Target: 50S ribosomal protein bL21 from Holospora, numbered sequentially along the chain shown: MYTVLKTGGKQYRVEQGRFLDVERLPCSVGDVLNLDGWSIQLEGAVLPAKILAVSLGEIKSKKVLIFKKKRRHNYRRKRGHRQVLTRVRIESIEI
Binder: a nanobody, the first template, numbered the same way: QVQLQESGGGLVQPGGSLRLSCSASGSISSFNLAGWYRQALGKQRELVANIFSNGNIYYIDSVKGRFTISRDNAKNMVYLQMNSLKPEDTAVYFCNALIAGLGPNAEPGDYWGQGTQVTVSS

In silico complex, binder last:
């Protein structure tokens, strides 16, 4: 059995106590968030899950430089780009 | 390595009170979040209360108005005052402290105590 958190158009495998960085959420540091997801049972059944998480603050992802080889050619994009993410800890998963 | 030690658990009658204490071997002011969790027999550990370094406090609904979390940074202590105790509050209570790891090259981390038993029974 495992649980998948769905937020910001992305999916994350989660378990109680896990730290993760998710797409930016409209929240303040210390907010407790009710997030949606699914529990995938050993037999393959999919059940809705409610995921409680605490917001720990915002963090910028690692700087990503995107290069294209030669003629395909966004390699001239020299500025680093960092996404703003929300760091959370998973407090509980209720099925 | 940070160590957390709980104390103050015990046996109490319904309607009674207990005060849990958590001492930290490192400075508690360095943690972004401190809190109390509980685990009843045969159940998963659940959040009870959190207190953030900015003063924000969260309680689960079942304890609001009965429990009060606080911290004393000078003494490196986190407390949980538990009033109007019910049999349903019977559990092992764990202290938790957390570093959010928001700085460059920082990693998040948490620390847990060994737990203290609270039993509410007549």
């Amino acid at each position: 059995m495992y649980t998948v958190l769905k937020t910001g158009g992305k999916q994350y495998r989660v378990e109680q106590g896990r730290f993760l960085d998710v797409e930016r959420l409209p929240c303040s540091v210390g907010d407790v968030l009710n997030l949606d997801g699914w529990s995938i049972q050993l037999e393959g059944a999919v059940l809705p899950a409610k995921i409680l998480a605490v917001s720990l603050g915002e963090i910028k992802s690692k700087k990503v430089l995107i290069f294209k080889k030669k003629r395909r050619h966004n390699y001239r994009r020299k500025r680093g780009h960092r996404q703003v993410l929300t760091r959370v800890r998973i407090e509980s998963i209720e099925i | 390595q940070v160590q957390l030690q709980e104390s103050g658990g015990g046996l109490v009658q319904p309607g009674g009170s207990l005060r849990l204490s958590c001492s930290a071997s490192g400075s508690i002011s360095s943690f972004n979040l401190a809190g109390w969790y509980r685990q009843a027999l045969g159940k998963q550990r659940e959040l009870v209360a959190n207190i953030f370094s900015n003063g924000n406090i969260y309680y689960i609904d079942s304890v609001k108005g009965r429990f009060t979390i606080s911290r004393d940074n000078a003494k490196n202590m986190v407390y949980l005052q538990m009033n109007s105790l019910k049999p349903e509050d019977t559990a092992v209570y764990f202290c938790n402290a957390l570093i959010a790891g928001l700085g460059p090259n920082a990693e998040p981390g948490d620390y847990w105590g060994q737990g203290t038993q609270v039993t509410v029974s007549s």

Every structure and every effect on binding described here is computed, drawn from a structure prediction model's own judgement of the interface, and nothing has been measured in the laboratory.

## F52L + L102I

What happens when one hydrophobic side chain replaces another, at F52 in CDR2 and L102 in CDR3? The double mutant is predicted to bind far worse, so the starting nanobody remains the template. There, F52 packs on the target's V29 and G30, and L102 on its G57 and R87. In the mutant the model can no longer place either residue reliably. Leucine lacks phenylalanine's aromatic ring, which may matter at 52, but the pair cannot be separated.

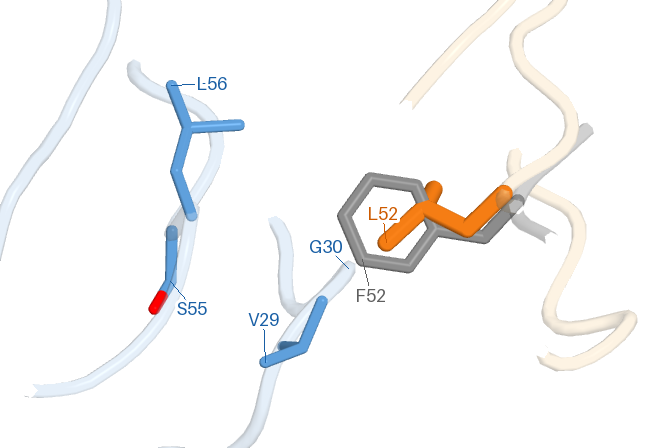
F52L beside the target's V29, G30, S55 and L56, with the old side chain gray, the new one orange and the target's residues blue. These views use one predicted model apiece and draw its polar contacts as dashes; the discussion ignores those that don't recur across predictions.

## N54I + L98D

Suppose CDR2 becomes greasier at N54 while CDR3 gains a negative charge at L98. Does the exchange pay? Predicted affinity is far lower, and the template is unchanged. N54 makes only slight contact with the target's V29, whereas L98 packs on F19, L56 and R89. The mutant has no dependable pose to compare. The likelier culprit is L98D, since a charged group sits poorly against the hydrophobic F19 and L56, though N54I is not cleared.

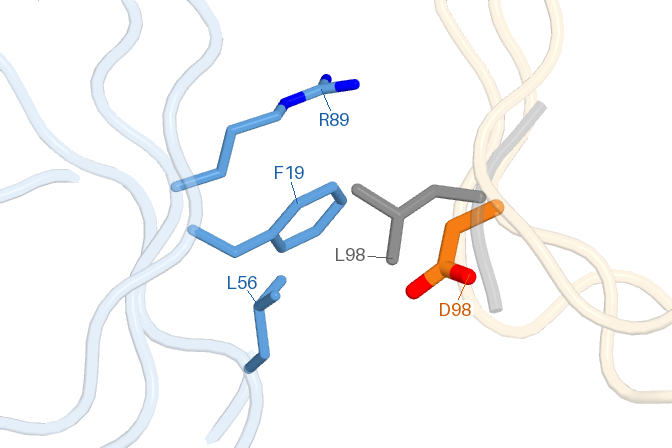
L98D, laid onto the earlier design's pose, near the target's F19, L56 and R89.

## N56K + A106E

Can longer, charged side chains find partners, a lysine at 56 in CDR2 and a glutamate at 106 in CDR3? This mutant is predicted to bind better and becomes the template. The side chain of N56 hydrogen-bonds to the backbone of the target's V29. K56 keeps that bond, packs on G30 and forms a salt bridge with D31. Residue 106 only grazes the target's R87 before and after. The attraction between K56 and D31 probably explains the gain, although neither mutation is tested alone.

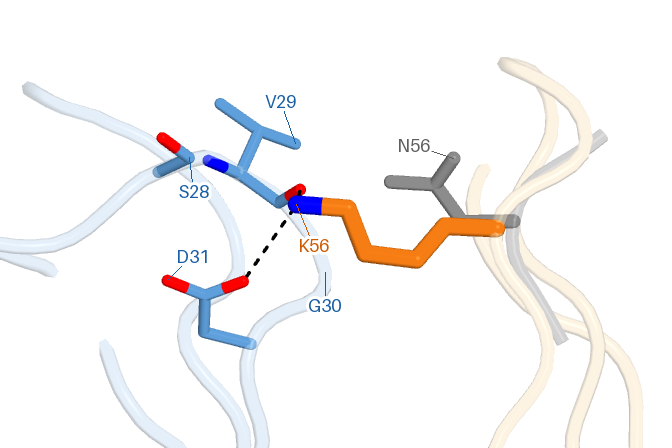
N56K beside the target's S28, V29, G30 and D31.

## N105G

What does a residue matter if it has no lasting contact with the target? N105, in CDR3, is such a residue, and N105G is predicted to be neutral; the template stays as it was. G105 makes no lasting contact either. Nearby, the binder's L102 now also packs on the target's I59, yet that extra contact brings no predicted gain.

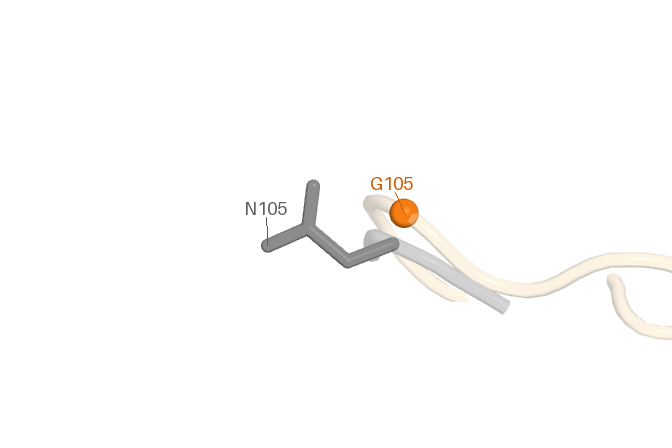
N105G in CDR3, where no target residue is close enough to be drawn.

## F52L + Y58F + L102K + E107L

Now four mutations at once: F52L and Y58F in CDR2, L102K and E107L in CDR3. How does the interface respond? It is predicted to bind far worse, and the template holds. F52 had packed on the target's V29, G30 and L56; L52 keeps only G30. F58 leaves V32 for L52 of the target, and K102 loses its predecessor's packing on G57 and R87. L107, like E107, makes only light contact. Elsewhere, K56 loses its hydrogen bond to V29 and its packing on G30, and L98 loses R89. K102 carries the same charge as the target's R87, which may push it away, but the blame cannot be divided.

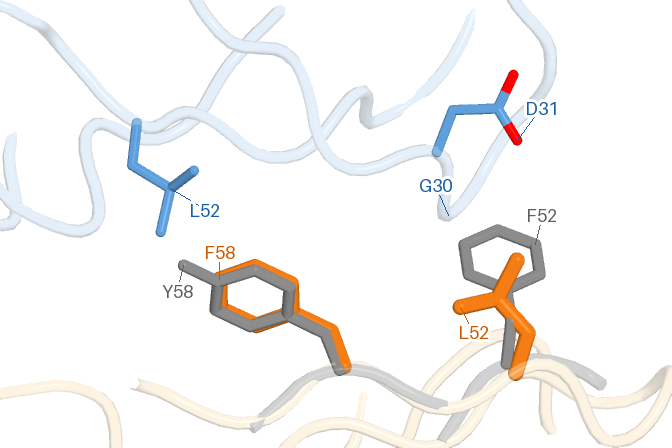
F52L and Y58F, with the old binder laid onto the new pose, near the target's G30, D31 and L52.

## N32D + A34L + G103E + N105G

Can mutations that never touch the target change binding? Here are N32D and A34L in CDR1, with G103E and N105G in CDR3. The mutant is predicted to bind better and is the new template. None of the four positions has a stable target contact before or after. L102 again packs on the target's I59, but it did so with N105G alone, without benefit. The contacts therefore do not explain the gain, and it cannot be assigned to any one mutation.

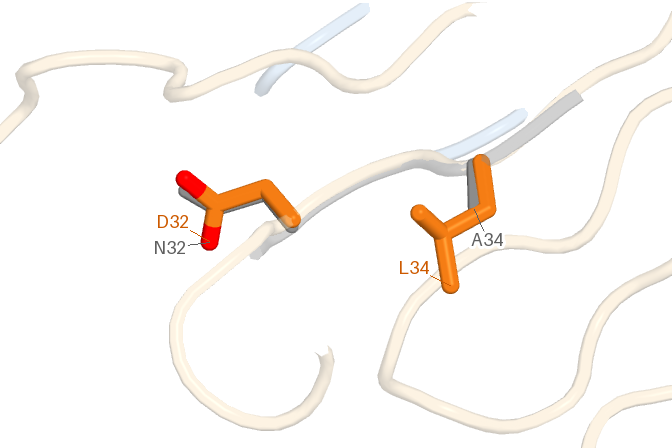
N32D and A34L in CDR1, with no target residue close enough to be drawn.

## F52I + Y58F

Return to CDR2 with a smaller set: is F52I + Y58F a milder change? The mutant is predicted to bind worse, so the template is kept. I52 holds on to the target's V29 but loses G30 and L56, while F58 still packs on V32 as Y58 did. K56 again gives up its hydrogen bond to V29 and its packing on G30. Isoleucine has no flat aromatic ring to spread over this patch, a plausible reason, though Y58F came along too.

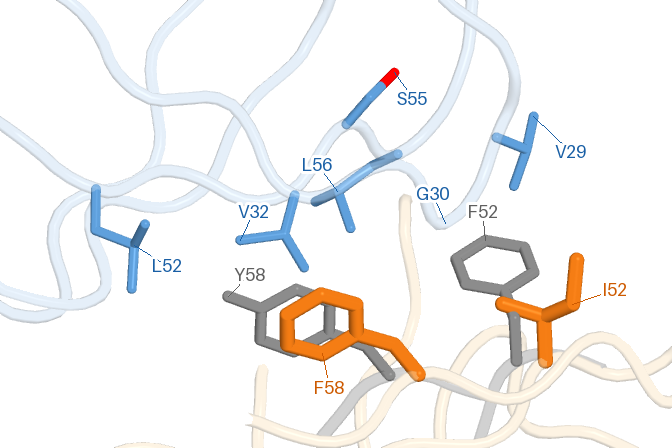
F52I and Y58F near the target's V29, G30, V32, L52, S55 and L56.

## N50L + K56Y + A100W + G109V

What if CDR2 takes N50L and K56Y while CDR3 takes the bulkier A100W and G109V? Predicted affinity is far lower, and the template does not change. In it, K56 bonds to V29, packs on G30 and pairs with D31 of the target. A100 packs on L56 and makes a backbone hydrogen bond to R87; N50 and G109 have only slight contacts. No mutated residue can be placed with confidence. Tyrosine cannot replace lysine's charge opposite D31, which may contribute, but four changes are entangled.

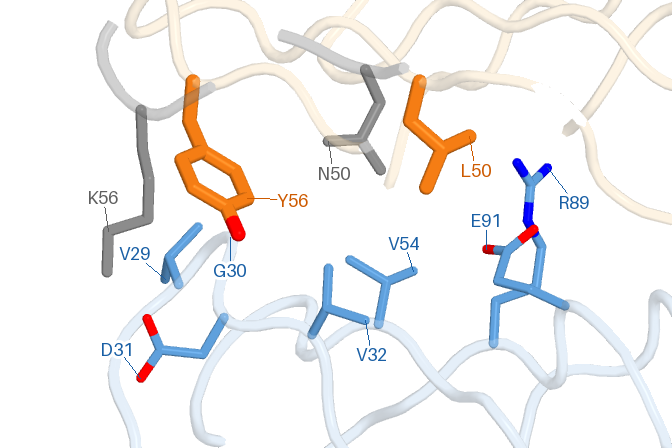
K56Y and N50L near the target's V29, G30, D31, V32, V54, R89 and E91.

## F52Y + L98F + L102F + P108T

Would more aromatic character help? This mutant carries F52Y in CDR2 and L98F, L102F and P108T in CDR3. The combination is predicted to be strongly deleterious, leaving the template in place. The original residues cover much of the target's surface: F52 on V29, G30 and L56; L98 on F19, L56 and R89; L102 on G57, I59 and R87; P108 on F19 and R87. The mutant's arrangement is too uncertain to read. Phenylalanine is larger than leucine, so crowding at 98 or 102 is possible, but unproven.

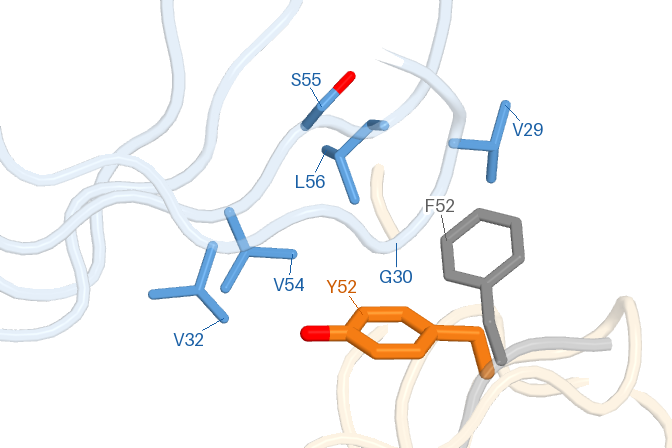
F52Y near the target's V29, G30, V32, V54, S55 and L56.

## F52R + N54D

Can a polar, charged side chain stand in for F52 if N54D accompanies it in CDR2? The mutant is predicted to bind worse, and the template survives. R52 gains a hydrogen bond to the backbone of the target's V29 but loses F52's packing on V29, G30 and L56. D54 loses even N54's light touch on V29. K56 loses its own bond to V29 and its packing on G30, while the binder's L33 trades V54 for G30 and Q44 bonds to the backbone of I93. One new hydrogen bond probably does not repay the lost hydrophobic contact.

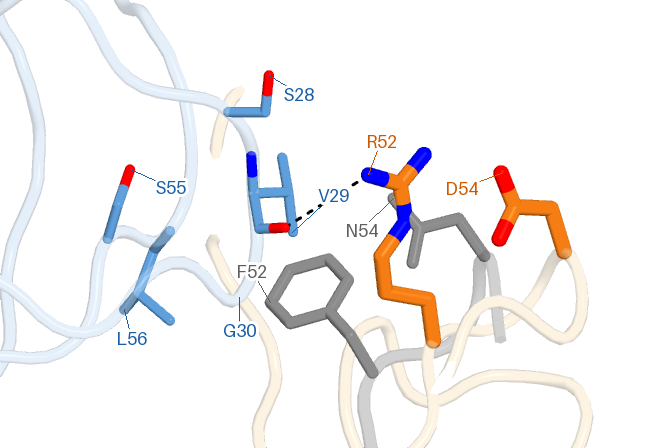
F52R and N54D near the target's S28, V29, G30, S55 and L56.

## L98V

What does a slightly smaller hydrophobic side chain do at 98, in CDR3? L98V is predicted to be beneficial, and since it is tested alone, the credit is its own. It becomes the template. V98 still packs on the target's F19 and L56, giving up only R89. Around it, the binder's L33 gains L56, L47 packs on E91, and N54 hydrogen-bonds to the backbone of V29. The smaller side chain may let its neighbours settle closer.

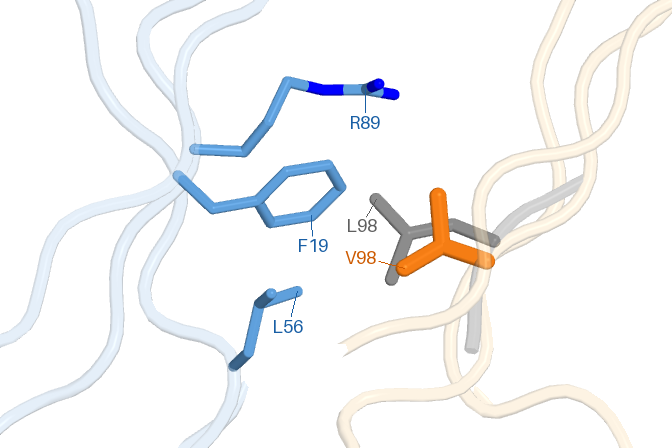
L98V beside the target's F19, L56 and R89.

## N96D + G101W + E106Q + P108F

How much change can CDR3 absorb in one step: N96D, G101W, E106Q and P108F? The mutant is predicted to bind far worse, and the L98V template stands. N96 hydrogen-bonds to the target's R89, G101 and E106 make backbone hydrogen bonds to R87, and P108 packs on F19 and R87. None of the replacements has a trustworthy position. Tryptophan is vastly larger than glycine, so G101W may crowd the loop, but no single mutation is isolated.

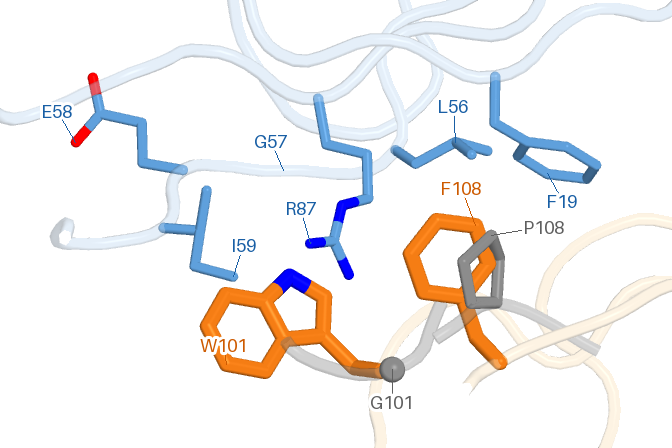
G101W and P108F near the target's F19, L56, G57, E58, I59 and R87.

## L33V

If trimming is tried in CDR1 instead, what does L33V do? It is predicted to be neutral, and the template is retained. L33 packs on the target's V54 and L56; V33 only brushes L56. F52 gives up V29 and L56 but picks up V54, Y58 releases L52, and P104 packs on K62. Gains and losses may roughly cancel.

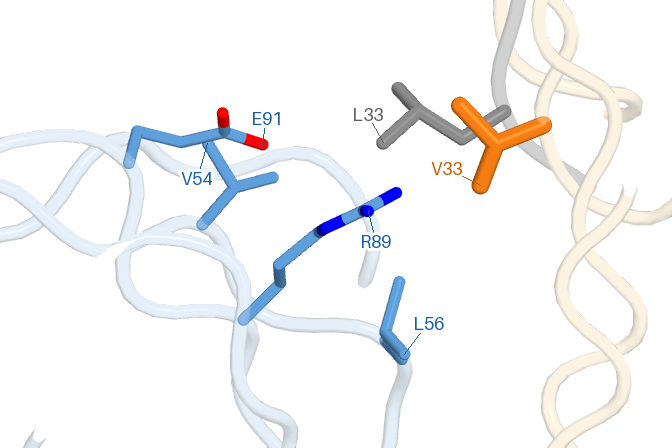
L33V near the target's V54, L56, R89 and E91.

## N50D + L102P

What follows from a negative charge at N50 in CDR2 and a proline at L102 in CDR3? Predicted affinity is far lower, and the template is untouched. N50 lightly contacts V32, V54 and E91 of the target; D50 instead sets a like charge close to E91. P102 barely meets I59, losing the packing L102 had on G57 and I59. New contacts do appear, from F52 to V54, E103 to R82 and P104 to K60, but L33 loses V54, Y58 loses L52 and V98 loses L56. Repulsion between D50 and E91 is a plausible cost, inseparable from L102P.

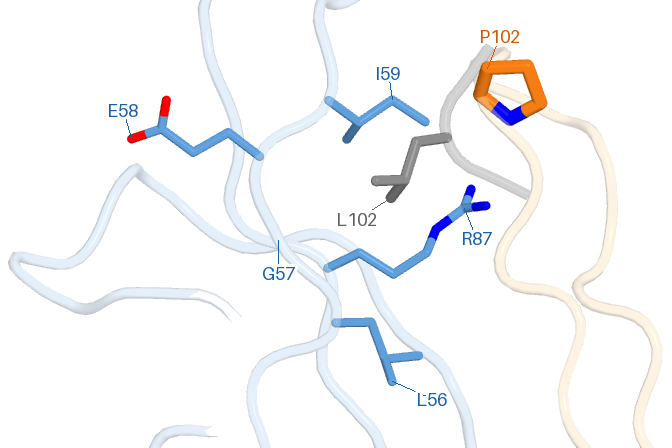
L102P near the target's L56, G57, E58, I59 and R87.

## L33Y + F52W + L102Q + D110Y

Could larger aromatics serve across the loops, with L33Y in CDR1, F52W in CDR2, and L102Q and D110Y in CDR3? The mutant is predicted to bind far worse; the template remains. L33 packs on V54 and L56, F52 on V29, G30 and L56, and L102 on G57 and I59, while D110 packs on F19 and forms a salt bridge with the target's R89. The model offers no firm pose for the replacements. Tyrosine cannot supply D110's negative charge, one likely loss among several possible.

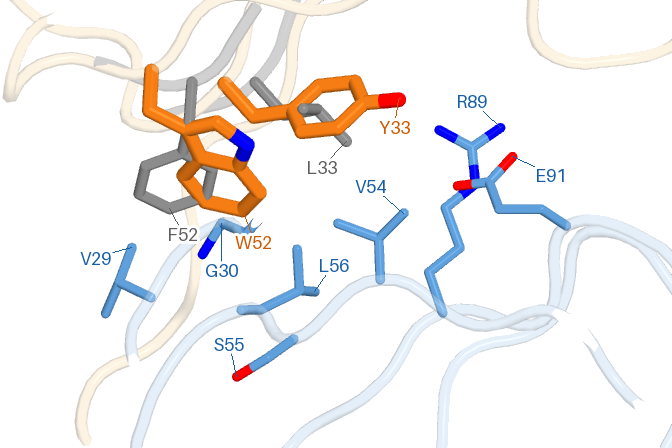
F52W and L33Y near the target's V29, G30, V54, S55, L56, R89 and E91.

## E106K

Does the sign of the charge at 106, in CDR3, matter? E106K is predicted to be neutral, and the template carries on. E106 makes a backbone hydrogen bond to the target's R87, while K106 merely grazes it. Neither that bond nor the glutamate's charge seems to count for much here.

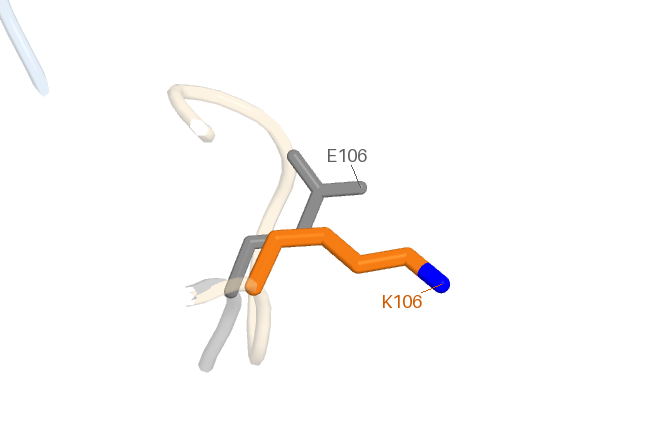
E106K in CDR3, with no target residue close enough to be drawn.

## P108K

And a positive charge at 108, further along CDR3? P108K, tested alone, is predicted to bind far worse, so the template is kept. K108 still packs on the target's F19 and R87, as P108 does, but now holds a like charge close to R87. L47 also loses E91, N54 its bond to V29, and Y58 its packing on L52. Repulsion from R87 is the likely reason.

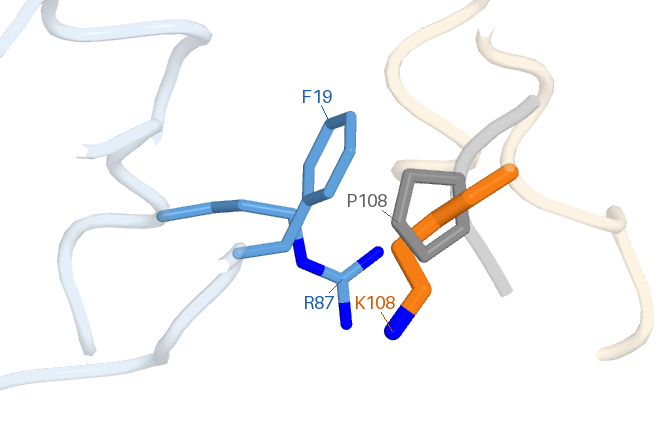
P108K beside the target's F19 and R87.

## The best design and what this target wants

The overall best is the L98V template, which carries N32D, A34L, N56K, L98V, G103E, N105G and A106E. It is predicted to bind far better than the starting nanobody.

Final sequence: QVQLQESGGGLVQPGGSLRLSCSASGSISSFDLLGWYRQALGKQRELVANIFSNGKIYYIDSVKGRFTISRDNAKNMVYLQMNSLKPEDTAVYFCNAVIAGLEPGEEPGDYWGQGTQVTVSS

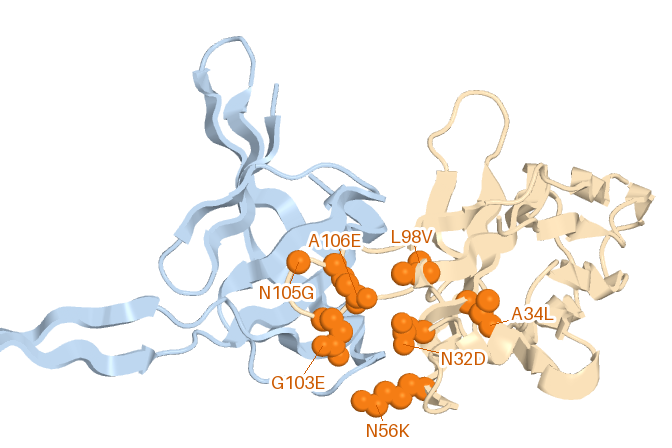
The whole final complex, target pale blue and binder pale orange, with the side chains that differ from the start as orange spheres.

The predictions favor a binder that meets this target in three ways. Over V29, G30 and L56, they favor phenylalanine at 52: leucine, isoleucine, tyrosine, tryptophan and arginine all appear in losing mutants, though never alone. Beside it, lysine at 56 suits D31, with the caveat that it arrived together with A106E.

Against F19 and L56, a compact hydrophobic side chain at 98 is favored, and valine over leucine is the clearest gain. Leucine at 102 covers G57 and I59, and every replacement tried there sits in a losing combination. At 33, leucine and valine look interchangeable.

Around R87 and R89, the computed interface relies on N96 and D110 for R89, backbone hydrogen bonds from A100 and G101 for R87, and proline at 108. A positive charge at 108 is the clearest thing to avoid. Negative charge at 50, near E91, and bulk at 100 or 101 look risky, but were seen only in combinations. Positions 105 and 106 appear tolerant. Finally, the gain from the mutant containing N32D, A34L and G103E is a reminder that residues away from the interface can shift a prediction for reasons the contacts do not reveal.